Engineer: How does a nanobody grip a surface where acidic and basic side chains lie among hydrophobic ones? The target is a DUF559 domain-containing protein from Lacibacter luteus, possibly just one domain of it.

Target sequence: MFEGANPIVFELAKELRRNMTVAEQKLWSHLKQGIGGFKFRRQHPLKNYIADFYCHKLKFVIEADGGIHNKPEVKEYDAIREQNLNEWGYEVVRFTNEQIFKDEEKVIRRIADIIDELKNKR

Starting nanobody: QVQLVESGGALVQPGGSLRLSCAASGFTLSYYDTRWYRQAPGKEREWVAGMDGITDSTSYEDSVKGRFTISRDDARNTVYLQMNSLKPEDTAVYYCNVPRGRQYWGQGTQVTVSS

Here is the predicted structure of the unmutated complex.
Amino acid sequence: MFEGANPIVFELAKELRRNMTVAEQKLWSHLKQGIGGFKFRRQHPLKNYIADFYCHKLKFVIEADGGIHNKPEVKEYDAIREQNLNEWGYEVVRFTNEQIFKDEEKVIRRIADIIDELKNKR
Amino acid sequence: QVQLVESGGALVQPGGSLRLSCAASGFTLSYYDTRWYRQAPGKEREWVAGMDGITDSTSYEDSVKGRFTISRDDARNTVYLQMNSLKPEDTAVYYCNVPRGRQYWGQGTQVTVSS
């Protein structure tokens, strides 16, 4: 179930699930019932990281973060984190809080579109 | 299938203007963030401009602020880069890029600024 996560990360994930942000709550309201038949989990431990939302069947990670601009990898930590997850076979997509609040429907359509692409990769 | 095709590159004199186009097919461009990059001979590819597909906010590399403008035409599924007050330093191959879970790139269009 948990991809090598240690007990401390597991307990932190439980706490984060109780304290989701408004943006995370908005995304979860769409993801909790699944999209295209794919189920998501929230605040899921992956190794020493915690994924905001995770679909195991697709190894697909969705993150709601406070990114400021439409620029590639502005922070070195985020670039290293994403590279590590990609090397472990995970696909990562991130949405800013502004994107989620401005047009929730477009965010969900982007997610569904990516799911369609990922499910055709075998 | 997903495809990005850039066009509009040309030879222009310093101070001139060009508009680059990046036509997308196989997906709805306005659902995604779009970016322009450029690569001069012997140099690494560098980010130039970006547009958030959801909020429509734009951002620019400092050396092009005030001279370049990114925009999008949803009806034509096309993103543009309007380049004004061109300098020899702007000479490069320009690429559009769409991060759609993985990175999609066009083939590039050559811009040459020379007197």
């Amino acid at each position: 179930m948990f991809e090598g996560a240690n007990p401390i990360v597991f307990e932190l994930a439980k706490e984060l699930r109780r304290n989701m942000t408004v943006a995370e709550q908005k995304l979860w309201s769409h993801l909790k019932q699944g999209i295209g038949g794919f189920k998501f989990r929230r605040q899921h431990p992956l190794k020493n990281y915690i994924a905001d939302f995770y679909c195991h069947k697709l190894k697909f990670v969705i993150e709601a973060d406070g990114g400021i601009h439409n620029k590639p990898e502005v922070k070195e930590y985020d670039a290293i984190r994403e590279q590590n997850l990609n090397e472990w076979g995970y696909e990562v997509v991130r949405f800013t809080n502004e994107q989620i609040f401005k047009d929730e429907e477009k965010v969900i359509r982007r997610i569904a579109d990516i799911i369609d692409e990922l499910k055709n990769k075998r | 299938q997903v495809q990005l095709v850039e066009s509009g590159g040309a030879l222009v004199q310093p101070g001139g203007s060009l508009r680059l186009s990046c036509a997308a097919s196989g997906f709805t461009l306005s659902y995604y963030d779009t970016r322009w990059y450029r690569q001069a001979p012997g140099k690494e590819r560098e980010w130039v401009a970006g547009m958030d597909g959801i909020t429509d906010s734009t951002s620019y590399e400092d050396s092009v602020k005030g001279r370049f403008t990114i925009s999008r035409d949803d009806a034509r599924n096309t993103v543009y880069l309007q380049m004004n007050s061109l300098k020899p330093e702007d000479t490069a191959v320009y690429y559009c890029n769409v991060p759609r879970g993985r990175q999609y790139w066009g083939q590039g269009t050559q811009v040459t600024v020379s007197s």

Analyst: The site is largely helical, and its mixed charges mean that a side chain attracted to one residue may be repelled by the next. Every structure and binding outcome here is computed, not measured. Numbering runs sequentially along each chain, without an antibody scheme. Substitutions are always in the binder, and each mutant is compared with the parent sequence, the best design so far.

Engineer: Tyr32 in CDR1 rests against the target's Arg110 and hydrogen-bonds to its Asp113. What does Tyr32→Asn do?

Analyst: Predicted affinity falls, and no reliable bound arrangement emerges. Asparagine can form hydrogen bonds, but probably lacks the reach and broad face of the ring.

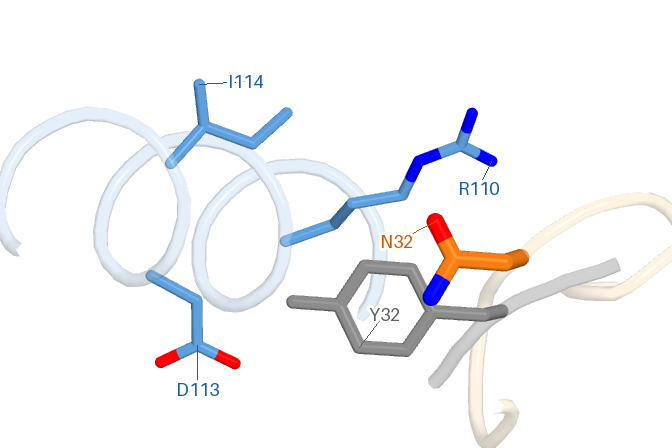
Tyr32→Asn near target Arg110, Asp113 and Ile114, with the old side chain gray, the new one orange and target residues blue. In every panel, a dashed line is a polar contact in that particular model; a bond that most other predictions lack is treated as absent in the text.

Engineer: Gly101 in CDR3 only grazes the target's Glu91, Val92 and Ile114. And Gly101→Ser?

Analyst: The calculation favors it, so this becomes the parent sequence. Serine hydrogen-bonds to target Glu117 and lies against Leu118. These gains apparently outweigh losing binder Ile54's contact with target Asp103 and binder Arg102's backbone hydrogen bond to target Glu91.

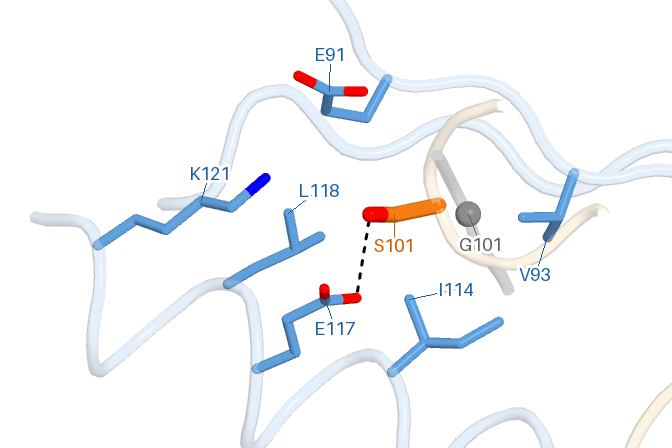
Gly101→Ser among target Glu91, Val93, Ile114, Glu117, Leu118 and Lys121.

Engineer: Tyr32 now touches target Arg110, Asp113 and Ile114, still hydrogen-bonding to Asp113. What about Tyr32→Lys?

Analyst: This mutant is expected to be a much weaker binder, with no dependable placement on the target. Lysine could in principle pair with Asp113, but it removes the ring and would bring positive charge near Arg110.

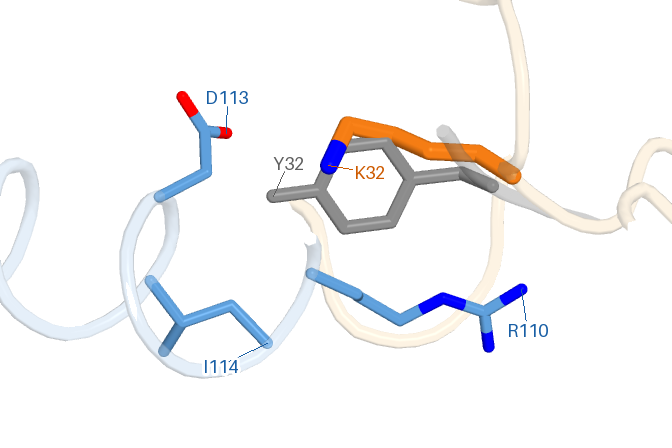
Tyr32→Lys overlaid on the parent's pose, with target Arg110, Asp113 and Ile114.

Engineer: Ile54 in CDR2 nestles among the target's Phe95, Gln99, Lys106, Val107 and Arg110. How does Ile54→His fare?

Analyst: Predicted affinity falls sharply, and the complex is left uncertain. Phe95, Val107 and the carbon stems of the polar residues offer a greasy patch, which a flat, polar imidazole probably fits poorly.

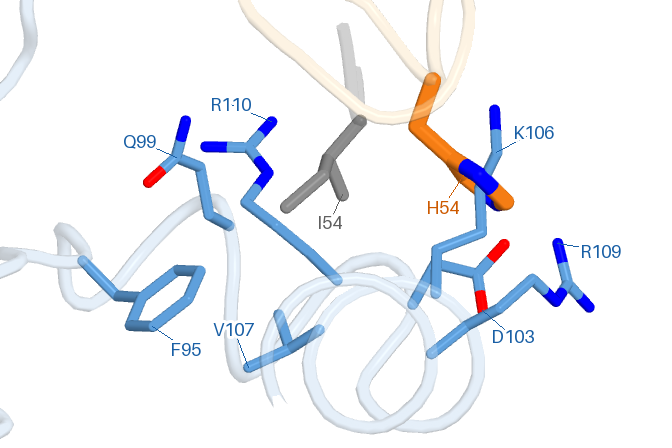
Ile54→His overlaid on the parent's pose, with target Phe95, Gln99, Lys106, Val107 and Arg110.

Engineer: Tyr31 in CDR1 leans on target Arg109 and Asp113, with a backbone hydrogen bond to Arg110. What follows from Tyr31→Asn?

Analyst: It is disfavored by the calculation. Asn31 keeps the backbone bond and forms a hydrogen bond to Asp113, but binder Tyr32 and Arg100 both lose their hold on that aspartate. The new bond may come at its neighbors' expense, and the packing against Arg109 is gone too.

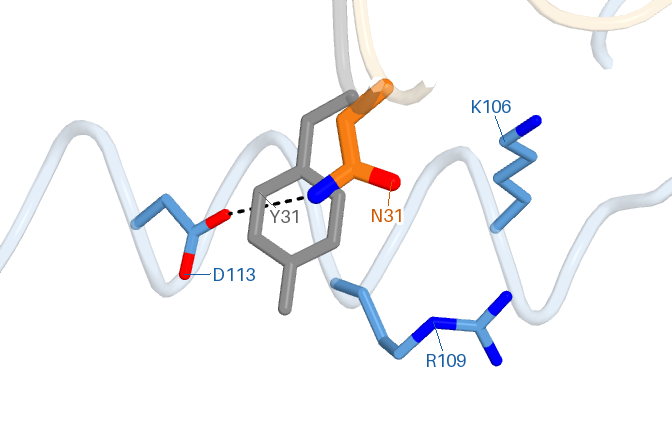
Tyr31→Asn beside target Lys106, Arg109 and Asp113.

Engineer: Tyr104 in CDR3 hydrogen-bonds to the target's Glu117. What happens with Tyr104→Pro?

Analyst: A large drop in affinity is predicted, and the binder finds no convincing position. Proline cannot donate that hydrogen bond, and its constrained backbone may also distort the end of the loop.

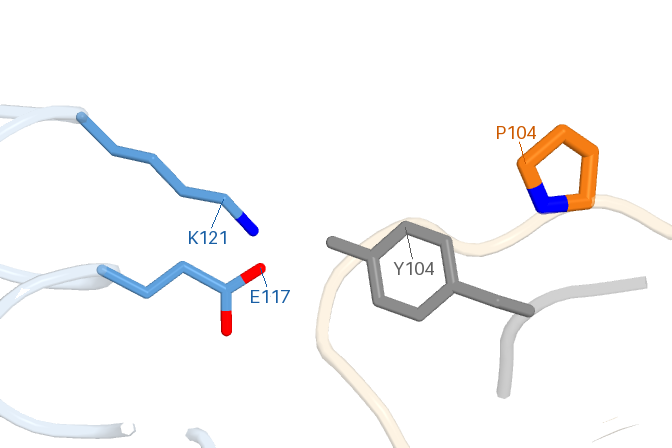
Tyr104→Pro overlaid on the parent's pose, with target Glu117 and Lys121.

Engineer: Suppose Tyr32→Arg comes together with Tyr104→Phe. The first tyrosine contacts target Arg110, Asp113 and Ile114, and the second bonds to Glu117.

Analyst: The pair is strongly disfavored by the calculation, with no trustworthy pose. Arginine may be repelled by Arg110, while phenylalanine lacks the hydroxyl for Glu117. Neither substitution appears alone, so their effects cannot be separated.

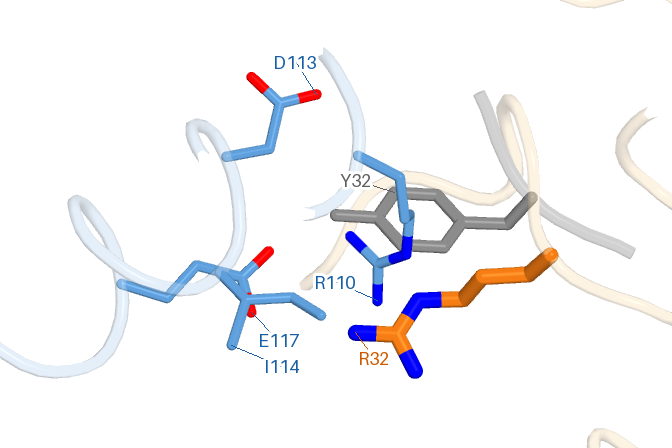
Tyr32→Arg with target Arg110, Asp113, Ile114 and Glu117.

Engineer: In CDR2, Met51 has no consistent target contact, while Thr55 sits against the target's Glu98, Gln99 and Lys102. What of Met51→Leu with Thr55→Val?

Analyst: Predicted affinity rises, and both enter the parent sequence. Leu51 just brushes target Asn70, and Val55 touches the same residues as threonine, so the contacts explain little. Valine may suit those residues' carbon stems, or leucine may settle the loop, but neither can be credited alone.

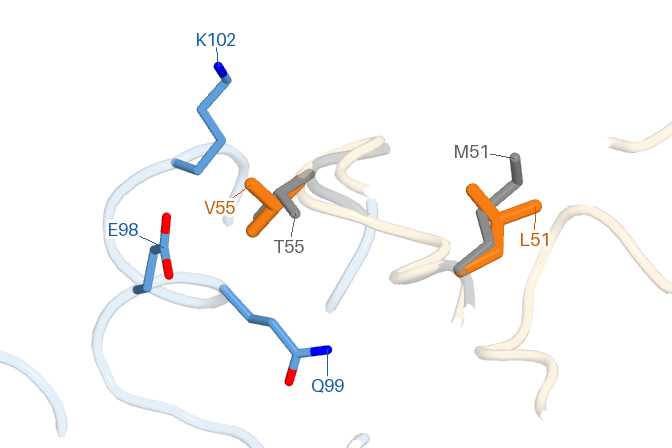
Thr55→Val and Met51→Leu, with target Glu98, Gln99 and Lys102.

Engineer: Back at Tyr31, with its side chain against target Arg109 and Asp113 and its backbone bonded to Arg110, what does Tyr31→Leu give?

Analyst: An expected stronger binder, and the new parent sequence. Leucine keeps those contacts and adds target Lys106, which also gains hydrogen bonds to the backbones of binder Ser30 and Gly53. One possible cost is that binder Arg72 comes near that lysine's like charge. Leucine probably lets the loops seat closely without competing for Asp113, as asparagine seems to.

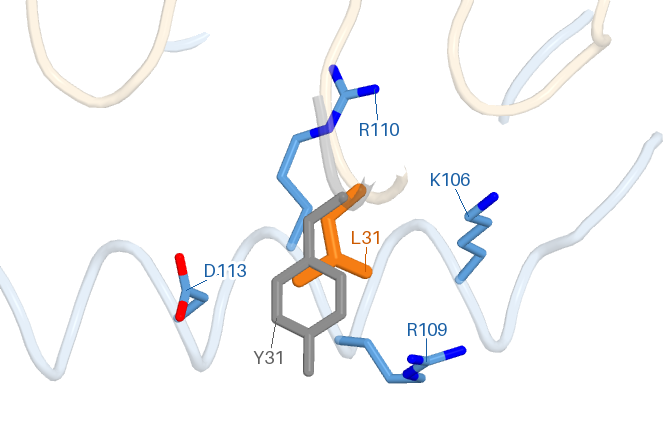
Tyr31→Leu against target Lys106, Arg109, Arg110 and Asp113.

Engineer: Ser101 hydrogen-bonds to target Glu117 and touches Leu118. How does Ser101→Thr compare?

Analyst: Predicted affinity falls. Threonine meets target Glu91 and Ile114 instead, losing both the Glu117 bond and the Leu118 contact. Its extra methyl may turn the hydroxyl away, which suggests that this spot suits a small, unbranched donor.

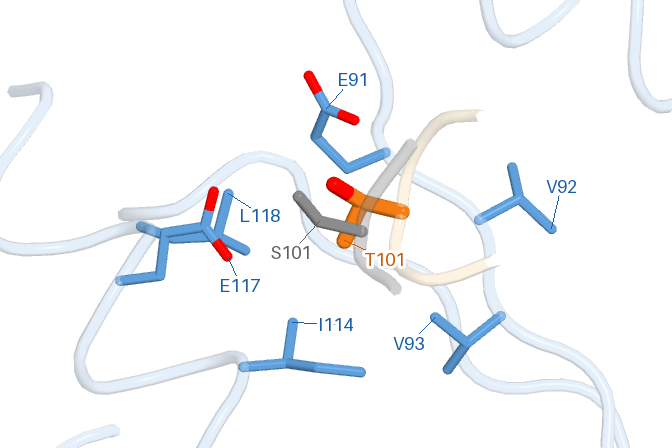
Ser101→Thr among target Glu91, Val92, Val93, Ile114, Glu117 and Leu118.

Engineer: Arg100 in CDR3 forms salt bridges with the target's Asp113 and Glu117. What is the effect of Arg100→His?

Analyst: The calculation disfavors it. Histidine lies against target Ile114 and Glu117 without the salt bridges, and binder Ser101 loses target Leu118. A shorter, mostly neutral side chain presumably cannot span the acidic pair.

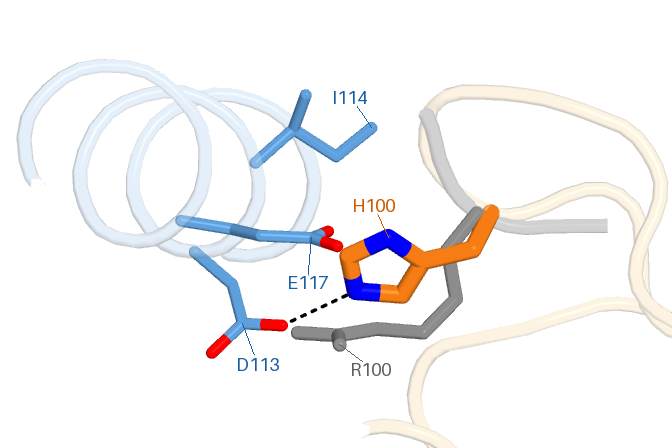
Arg100→His near target Asp113, Ile114 and Glu117.

Engineer: And Tyr104→Arg, replacing the tyrosine that hydrogen-bonds to target Glu117?

Analyst: That mutant is expected to be a weaker binder. Arginine does form a salt bridge with Glu117, but it also approaches the target's positive Lys121, and binder Ser101 again loses target Leu118. Repulsion and lost packing may outweigh the new attraction, whereas neutral tyrosine reaches the glutamate without that conflict.

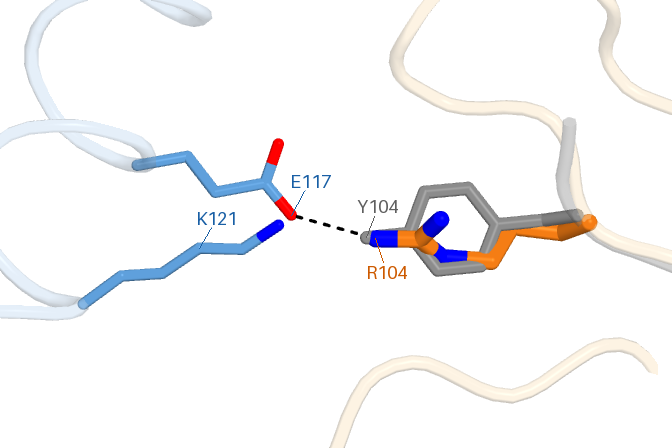
Tyr104→Arg with target Glu117 and Lys121.

Engineer: Gly50 in CDR2 makes only glancing contact with target Asn70. What about Gly50→Tyr?

Analyst: Predicted affinity is essentially unchanged, and the parent sequence keeps glycine. The tyrosine merely skims target Gln99. There seems to be room for a ring here, but little for it to grip.

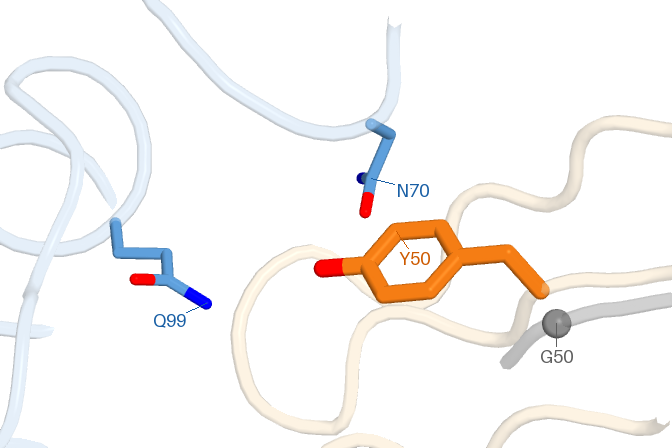
Gly50→Tyr with target Asn70 and Gln99.

Engineer: Returning to Arg100 and its salt bridges to target Asp113 and Glu117, how does Arg100→Tyr do?

Analyst: Predicted affinity falls. Like histidine, tyrosine rests against target Ile114 and Glu117 with no salt bridge. Binder Ser101 loses target Leu118, and binder Tyr104 loses its bond to Glu117. Together, these ring substitutions suggest that packing cannot replace arginine's charge and reach.

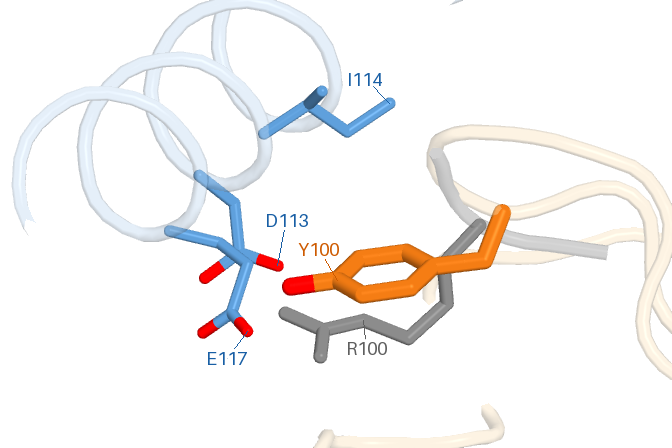
Arg100→Tyr near target Asp113, Ile114 and Glu117.

Engineer: Gly53 in CDR2 hydrogen-bonds through its backbone to target Lys106. What comes of Gly53→Lys?

Analyst: The calculation heavily disfavors it and settles on no clear binding mode. A long, positive side chain would sit near the target's Lys106 and Arg110, and the loop may also need glycine's flexibility. Charge, crowding and backbone strain are all plausible causes.

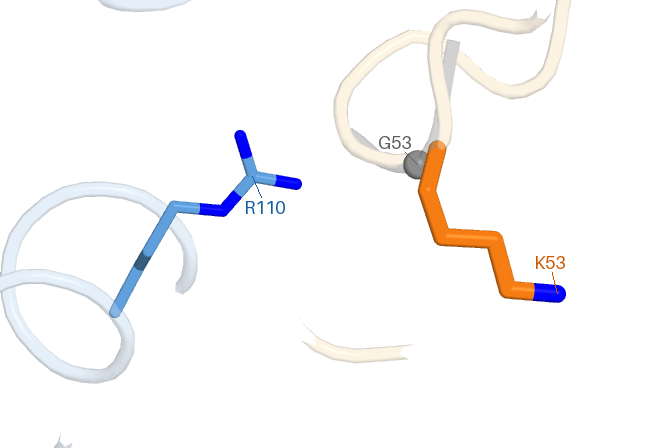
Gly53→Lys beside target Arg110.

Engineer: Asp52 in CDR2 lies against target Gln99 and hydrogen-bonds to it. And Asp52→His?

Analyst: A far weaker binder is expected, with its placement unresolved. The bulkier ring probably cannot reproduce the way the compact carboxylate meets the glutamine's amide.

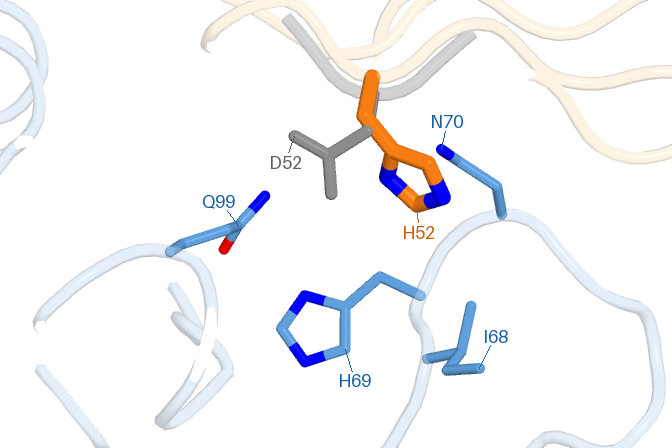
Asp52→His overlaid on the parent's pose, with target Ile68, His69, Asn70 and Gln99.

Engineer: Which design is best overall?

Analyst: The one carrying Tyr31→Leu, Met51→Leu, Thr55→Val and Gly101→Ser. Its predicted affinity is far above the starting nanobody's, although the modelled interface is only moderately confident.

Final sequence: QVQLVESGGALVQPGGSLRLSCAASGFTLSLYDTRWYRQAPGKEREWVAGLDGIVDSTSYEDSVKGRFTISRDDARNTVYLQMNSLKPEDTAVYYCNVPRSRQYWGQGTQVTVSS

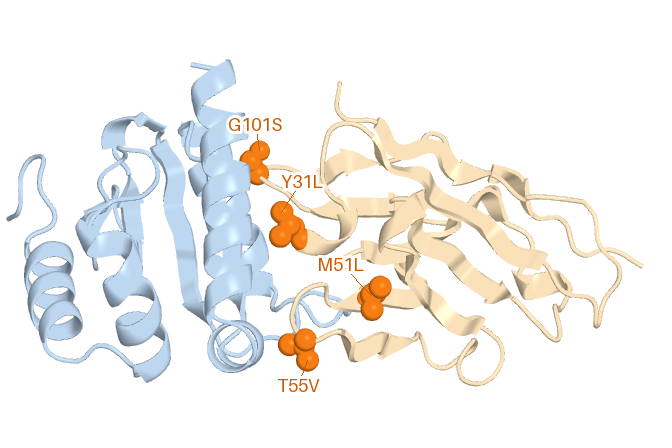
The whole final complex, with the target pale blue, the binder pale orange and side chains that differ from the start as orange spheres.

Engineer: So what does this target want from a binder?

Analyst: The predictions favor hydrophobic packing along the target's helices, with precisely placed polar groups around it. In CDR1, that means leucine at 31 against target Lys106 and Arg109, and tyrosine at 32 against Arg110, Asp113 and Ile114. In CDR2, they favor aspartate at 52 for target Gln99, glycine at 53 beside Lys106, and isoleucine at 54 against Phe95 and Val107. Leu51 and Val55 are supported only as a pair. Binder Asp33, salt-bridged to target Arg110, and framework Trp47, against the target's Asn70 to Pro72 loop, also sit in the interface but are untested.

In CDR3, the predictions favor arginine at 100 for the target's Asp113 and Glu117, with serine at 101 and tyrosine at 104 also bonding to Glu117. They disfavor added positive charge near target Lys106, Arg110 or Lys121, histidine at binder positions 52 and 54, rings at 100, branching at 101 and proline at 104. They also warn against a new hydrogen bond or salt bridge that costs its neighbors their existing contacts.